The target is the head-to-tail stopper protein.

Target sequence: MEFPDTFTRIRPGRVPDEMNPRRTVRSWDAGTQEITLAGFLDSESPGEQPSATRSELVTTAVLYLADTRADVRRGDRITDGARTWDVQGFPAAPRNPFTGWQPYKVVNLQEVRG

Starting minibinder sequence: SIEMEAFKLALKKLFAVYLEGDNFYIAKSGKKIETEAFQKYLNEPENKKLLKKMIAKFIKKLQ

The two are predicted to dock like this:
């Protein structure tokens, strides 16, 4: 059995800008690229910068991915079908003193306000 | 038991270690790990918390 949860990684598409058709803008509705990832979401972890004044309504989470080479980048979104998250960063996994590595990739997430 | 199966799954996914009999082994190499050292590592607060959460998820999955 793989990691217990399944997620969709959504990469935004590019569409012509209506105001300037020679440029493109991100689209969450057209041209998106989706892959399925096995993982585990820890939505109760504190964010990297807990600030009461700026992040009081912002929910952060830590995503642990089975594939250490998973194609996830800043600007991507992650969804479990109920919530959607923006990819914020890629902290190093904690060192395992018995193997010298960890069998997962860590992704910091911030909930998309809907 | 479901709890023991969930524990073994979590151990393998989080630490690349499997439990066979009374011993812990590195999954890739099969090298035996000193039991007390590994148990102490699992009892560190951040490891214990993460392990507990993963076990709970696997229990729900196995039911």
């Amino acid at each position: 059995m793989e990691f217990p949860d399944t997620f969709t990684r959504i990469r935004p598409g590019r569409v012509p800008d209506e105001m300037n058709p020679r440029r493109t803008v991100r689209s969450w509705d057209a041209g998106t690229q989706e892959i399925t990832l096995a993982g585990f979401l820890d939505s109760e972890s504190p964010g990297e910068q807990p600030s009461a004044t700026r992040s009081e309504l912002v929910t952060t989470a830590v995503l642990y991915l089975a594939d250490t080479r998973a194609d996830v980048r800043r600007g991507d979104r992650i969804t479990d079908g109920a919530r959607t998250w923006d990819v914020q960063g890629f902290p190093a996994a904690p060192r395992n003193p018995f193997t010298g590595w960890q069998p997962y990739k860590v992704v910091n997430l911030q909930e998309v306000r809907g | 038991s479901i709890e023991m199966e969930a524990f073994k799954l979590a151990l393998k996914k989080l630490f690349a270690v499997y439990l066979e009999g009374d011993n812990f082994y590195i999954a890739k190499s099969g090298k035996k790990i000193e039991t007390e050292a590994f148990q102490k590592y699992l009892n560190e607060p951040e490891n214990k918390k993460l392990l507990k959460k993963m076990i709970a998820k696997f229990i729900k999955k196995l039911q």

All structures are predictions, and effects on binding are read from how the modelled interface scores, not from measurements.

The first mutant changes the binder's F to M at position 15, in helix 1, and F to N at position 58, in helix 3. It scores far below the starting design, which remains the running best. In that design, F15 makes a backbone hydrogen bond to target N96, and F58 rests against target M1, F3 and P4. The mutant cannot be placed reliably on the target. A backbone bond need not depend on the side chain, so the likelier cause is the small, polar asparagine facing a nonpolar patch, although the two substitutions are not tested apart.

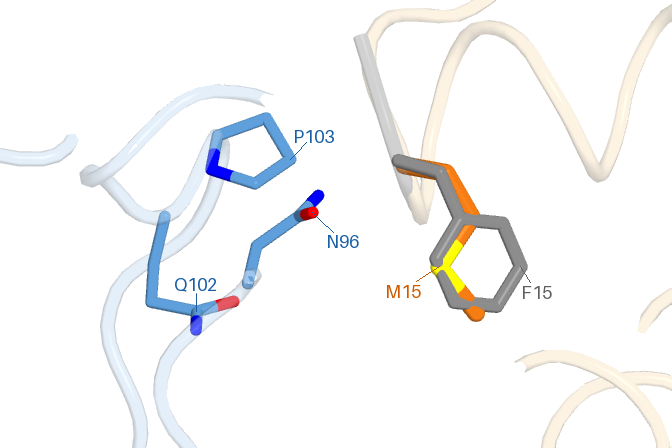
F to M at binder position 15 is shown near target N96, Q102 and P103, with the old side chain gray, the new one orange and target residues blue. Each close-up shows one of several predicted models, with close polar atoms joined by dashes; a bond that most other predictions lack is treated as absent in the text.

In helix 2, A to L at position 37 is paired with F to R at position 38. The pair is expected to reduce affinity and is dropped. Binder A37 and F38 both lie against F98, on a loop of the target, while the mutant's binding mode is uncertain. Leucine may crowd that ring, and arginine would put a charge where it had an aromatic partner.

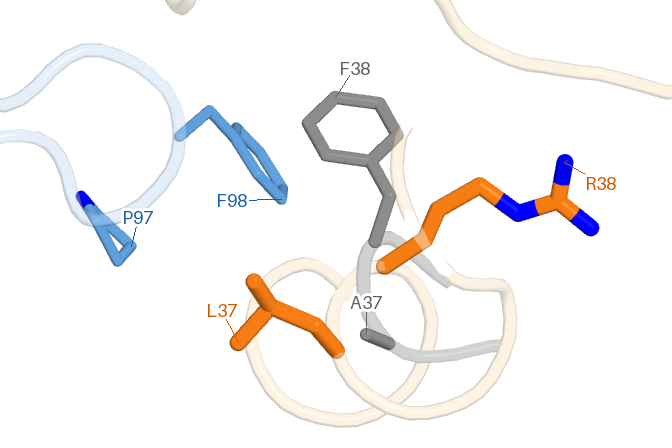
A to L at position 37 and F to R at position 38 are shown with target P97 and F98.

Next come A to G at position 16, in the loop after helix 1, and F to W at position 58. This mutant scores below the running best and is set aside. The original A16 touches target W101 and P103, and F58 covers target M1, F3 and P4. Tryptophan may be too bulky for that site, but with no trustworthy model of the new complex, neither substitution can be singled out.

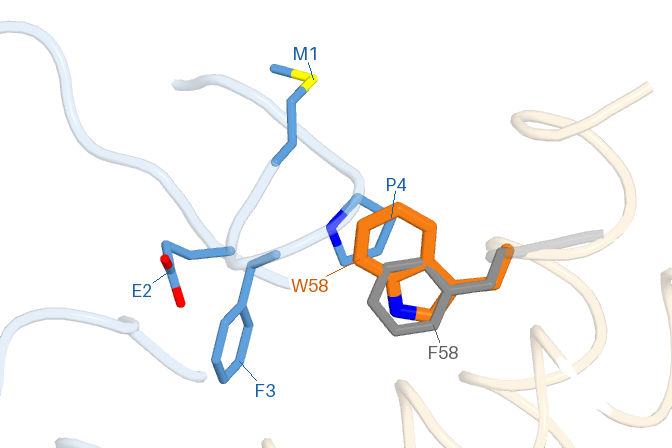
F to W at position 58 is shown with target M1, E2, F3 and P4.

Another mutant carries K to R at position 28, in a loop, and K to R at position 49, in helix 3. It scores above the starting design and becomes the running best. Either residue at position 28 lies against target W101. K49 has no consistent partner, whereas R49 forms a salt bridge with target D42, and the binder's K53 stops packing against that aspartate. Arginine's long reach and flat guanidinium group suit a carboxylate, so the new bridge is a plausible source of the gain, though this mutant alone does not establish it.

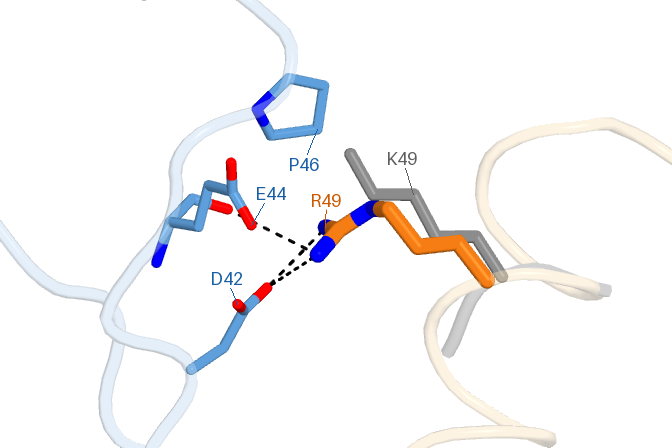
K to R at position 49 is shown with target D42, E44 and P46.

In helix 1, K to R at position 13 is combined with F to S at position 15. A large reduction in affinity is expected, and neither is kept. K13 hydrogen-bonds to the backbone of target M1, lies along E2 and F3, and in the starting model forms a salt bridge with E2. F15 supplies the backbone bond to target N96. The prediction does not settle on a position for the mutant, so any reason is tentative: arginine may fit poorly by the target's N terminus, or losing the phenyl ring may unsettle the end of the helix.

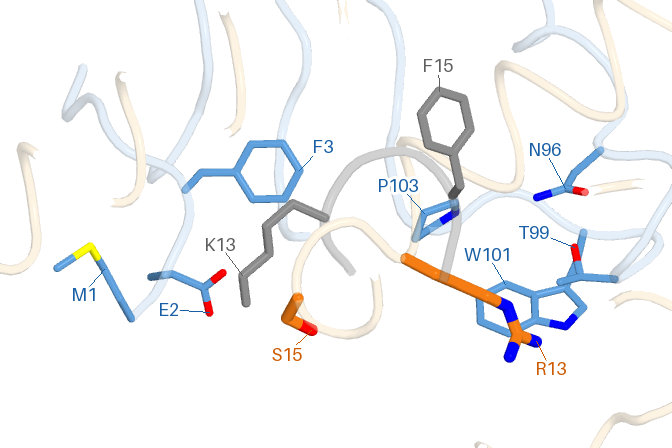
K to R at position 13 and F to S at position 15 are overlaid on the earlier design's pose, near target M1, E2, F3 and N96.

The next pair is K to R at position 12, in helix 1, and A to G at position 16. Together they are expected to enhance affinity, and both join the running best. Residue 12 only grazes target P103 before and after. Where A16 sits against target W101 and P103, G16 merely skims these and T99, and binder K61 loses a hydrogen bond to the backbone of target P4. These contacts do not explain the gain. Since glycine is acceptable here, tryptophan looks the likelier problem in the earlier mutant that combined them.

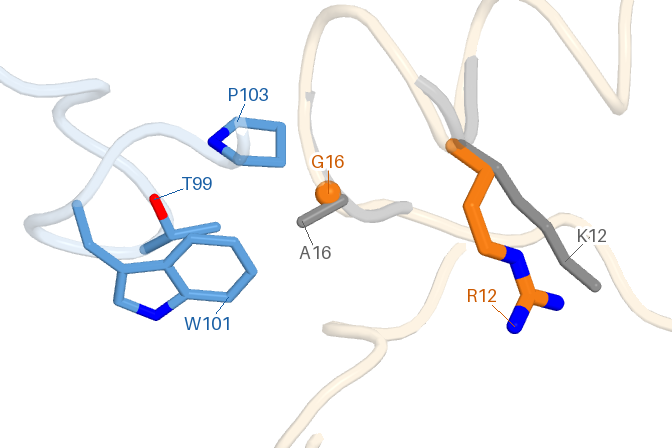
A to G at position 16 and K to R at position 12 are shown with target T99, W101 and P103.

Three substitutions then come together: L to E at position 9 and R to Y at position 12, in helix 1, and M to L at position 54, in helix 3. The result scores below the running best and is discarded. E9 keeps leucine's contact with target M1 and adds a hydrogen bond to its backbone. Y12, like the arginine, hardly reaches target P103, and L54 meets the same target F3, P4 and F40 as methionine. The contacts show no clear cause. Glutamate may be unfavorable near the target's acidic E2, or branched leucine may fit less snugly than flexible methionine.

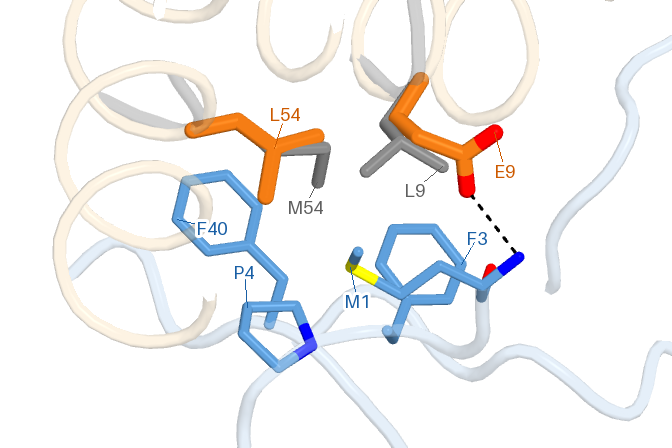
M to L at position 54 and L to E at position 9 are shown with target M1, F3, P4 and F40.

With L to F at position 14, in helix 1, and Y to M at position 41, in helix 2, the design scores far below the running best, which stands. L14 only brushes target P103 and Y104, while F14 presses against target F3, F40, Y64 and Y104. M41 retains tyrosine's contacts with target P97 and F98. Elsewhere, binder M54 loses target F3, and binder K53 loses its hydrogen bond to the backbone of target S43. The new ring may be gaining its contacts by displacing helix 3.

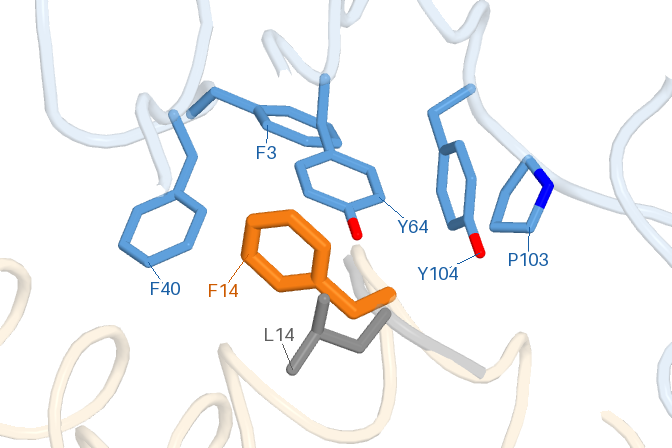
L to F at position 14 is shown with target F3, F40, Y64, P103 and Y104.

A single substitution, Y to H at position 41, is expected to reduce affinity and is not carried forward. Histidine still meets target P97 and F98, and binder K61 regains its hydrogen bond to the backbone of target P4. Because position 41 keeps the same partners, the likely explanation is that a smaller, more polar side chain covers these nonpolar residues less well.

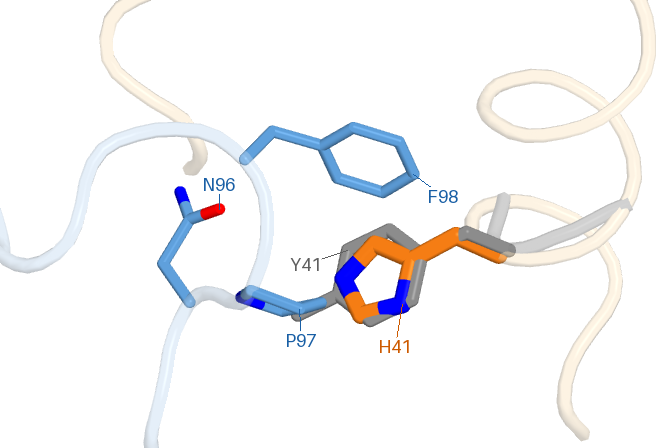
Y to H at position 41 is shown with target N96, P97 and F98.

The following mutant has R to L at position 28 and K to L at position 61, in helix 3. It scores below the running best, so both basic residues stay. L28 remains against target W101, and L61 adds target M1 to lysine's contact with P4, but binder K53 no longer bonds to the backbone of target S43. The extra nonpolar contact evidently is not enough. Removing two positive charges from a binder that faces several acidic residues may contribute, though the cost cannot be assigned to either position.

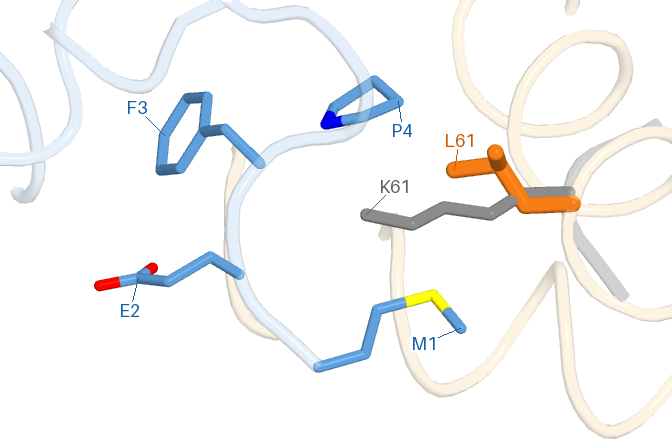
K to L at position 61 is shown with target M1, E2, F3 and P4.

Changing K to A at position 13 is expected to enhance affinity, and this mutant takes over as the running best. Alanine keeps only the contact with target F3, giving up lysine's contact with E2 and its hydrogen bond to the M1 backbone. Binder L9 also leaves target M1, and the bond from binder K53 to target S43 disappears. The gain thus comes with fewer contacts. One reading is that confining a long, charged side chain here costs more than its interactions return, while alanine fits easily and favors the helix.

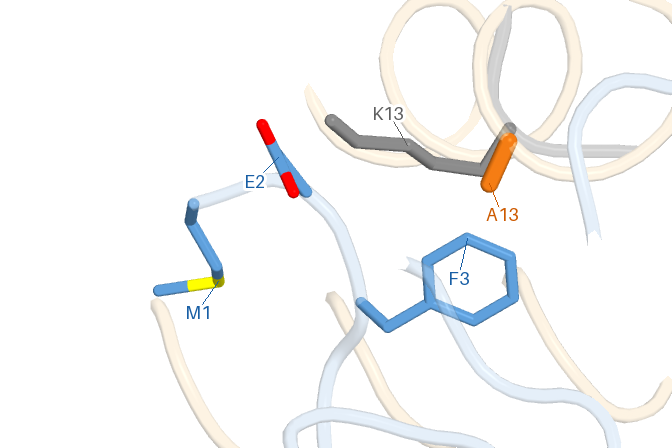
K to A at position 13 is shown with target M1, E2 and F3.

Near the end of helix 3, a mutant combines I to V at position 59, K to E at position 60 and L to Y at position 62. It scores above the running best, and all three are adopted. Positions 59 and 60 have no lasting contact with the target in either form. Nor does L62, but Y62 lies against target E2 and hydrogen-bonds to it. Binder L9 also picks up E2, while binder K57 stops packing against target D5. Tyrosine's reach and hydroxyl group offer the most visible explanation, but indirect effects of the other two cannot be excluded.

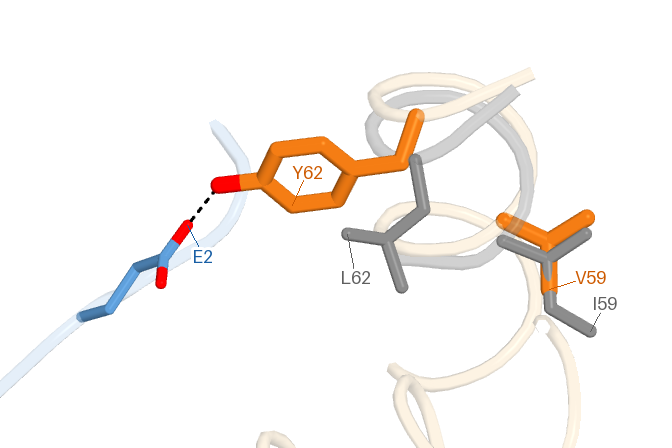
L to Y at position 62 and I to V at position 59 are shown with target E2.

Substituting R to K at position 28 leaves predicted affinity about the same, and the running best keeps arginine. Both side chains rest on target W101, as long cationic side chains often do on aromatic rings. Their equivalence supports the inference that position 49 drove the earlier gain from the two arginines.

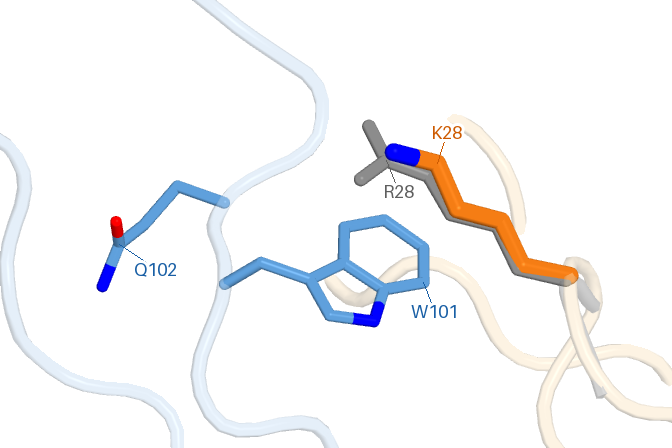
R to K at position 28 is shown with target W101 and Q102.

In helix 3, M to V at position 54 accompanies K to Y at position 57. The combination is expected to reduce affinity sharply and is left behind. M54 spans target F3, P4 and F40, whereas the shorter valine reaches only F40. Y57 keeps lysine's contacts with target P4 and F40, but replaces the salt bridge to D5 with packing and hydrogen bonds. Binder K61 now pairs with D5, while binder L9 and L50 lose target E2 and D42, respectively. Poorer filling of the nonpolar patch probably matters, although the loss of lysine may contribute too.

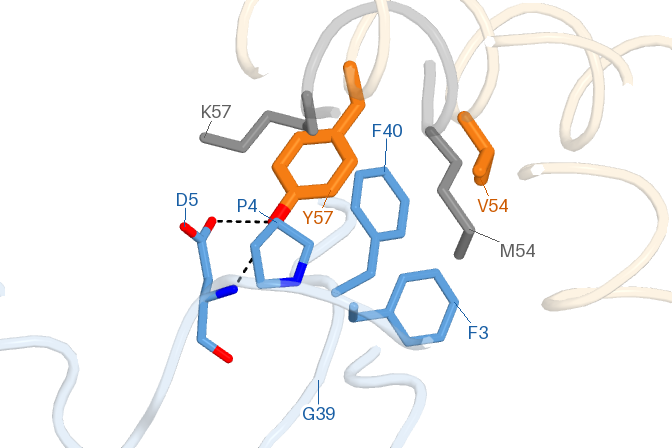
K to Y at position 57 and M to V at position 54 are shown with target F3, P4, D5 and F40.

A mutant with A to L at position 13 and R to M at position 49 scores far below the running best, and neither substitution is retained. Leucine extends alanine's contact with target F3 to M1 and E2. Methionine loses the salt bridge with target D42 and finds no regular partner. Other contacts shift, with binder L9 moving from target E2 to M1 and binder L50 from target D42 to F40. The result fits both a need for the D42 bridge and a preference for a small residue at position 13, without separating them.

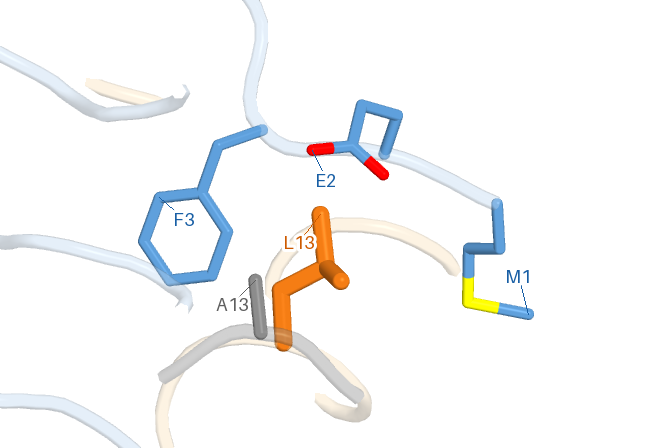
A to L at position 13 is shown with target M1, E2 and F3.

On its own, Y to M at position 41 scores about level with the running best, so tyrosine stays. Methionine covers the same target P97 and F98. Taken with the histidine result, this suggests that the site needs a sizeable hydrophobic surface but not necessarily a ring. It also points to F14 as the main liability in the earlier mutant containing M41, although the surrounding sequence has since changed.

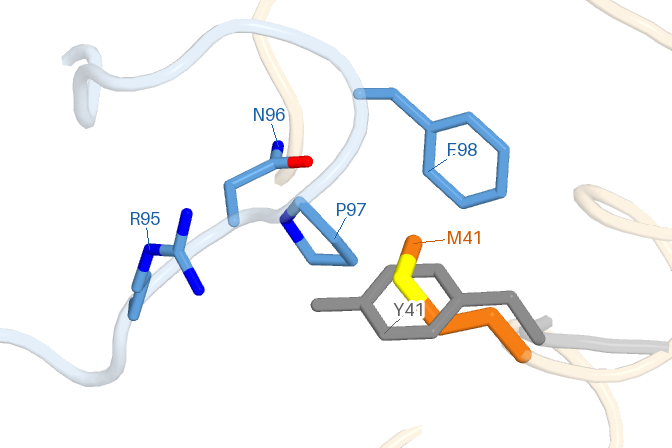
Y to M at position 41 is shown with target R95, N96, P97 and F98.

The best design overall scores far above the start and has a confidently predicted interface. It carries K to R at positions 12, 28 and 49, K to A at position 13, A to G at position 16, I to V at position 59, K to E at position 60 and L to Y at position 62.

Final sequence: SIEMEAFKLALRALFGVYLEGDNFYIARSGKKIETEAFQKYLNEPENKRLLKKMIAKFVEKYQ

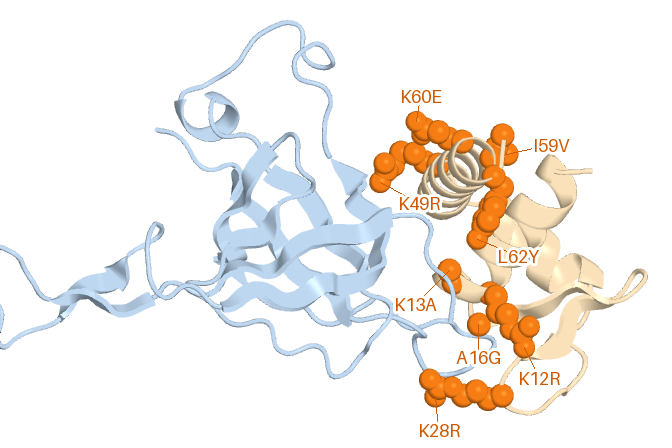
The whole final complex is shown with the target pale blue, the binder pale orange and the side chains that differ from the start as orange spheres.

The predictions favor a binder that covers two nonpolar areas of this target. Binder M54 and F58 share the patch formed by target F3, P4 and F40, with a small alanine at position 13 beside F3. Binder I33, A37, F38 and Y41 gather around target F98, and position 41 accepts tyrosine or methionine. On the same target loop, N96 takes a backbone hydrogen bond from binder F15, and W101 accepts either arginine or lysine at binder position 28. Around these areas, the favored design matches the target's acidic residues: binder R49 and K53 pair with D42, K57 with D5, and K61 with E2, to which binder Y62 adds a hydrogen bond.

The models argue against histidine at position 41. Less directly, because the substitutions come in combinations, they also disfavor added bulk at positions 13, 14 and 37, replacing F15, F38, M54 or F58, and removing the positive charges that face the target. Extra contacts alone are a poor guide, since several mutants that add them are expected to bind more weakly, while trimming position 13 to alanine is expected to enhance affinity.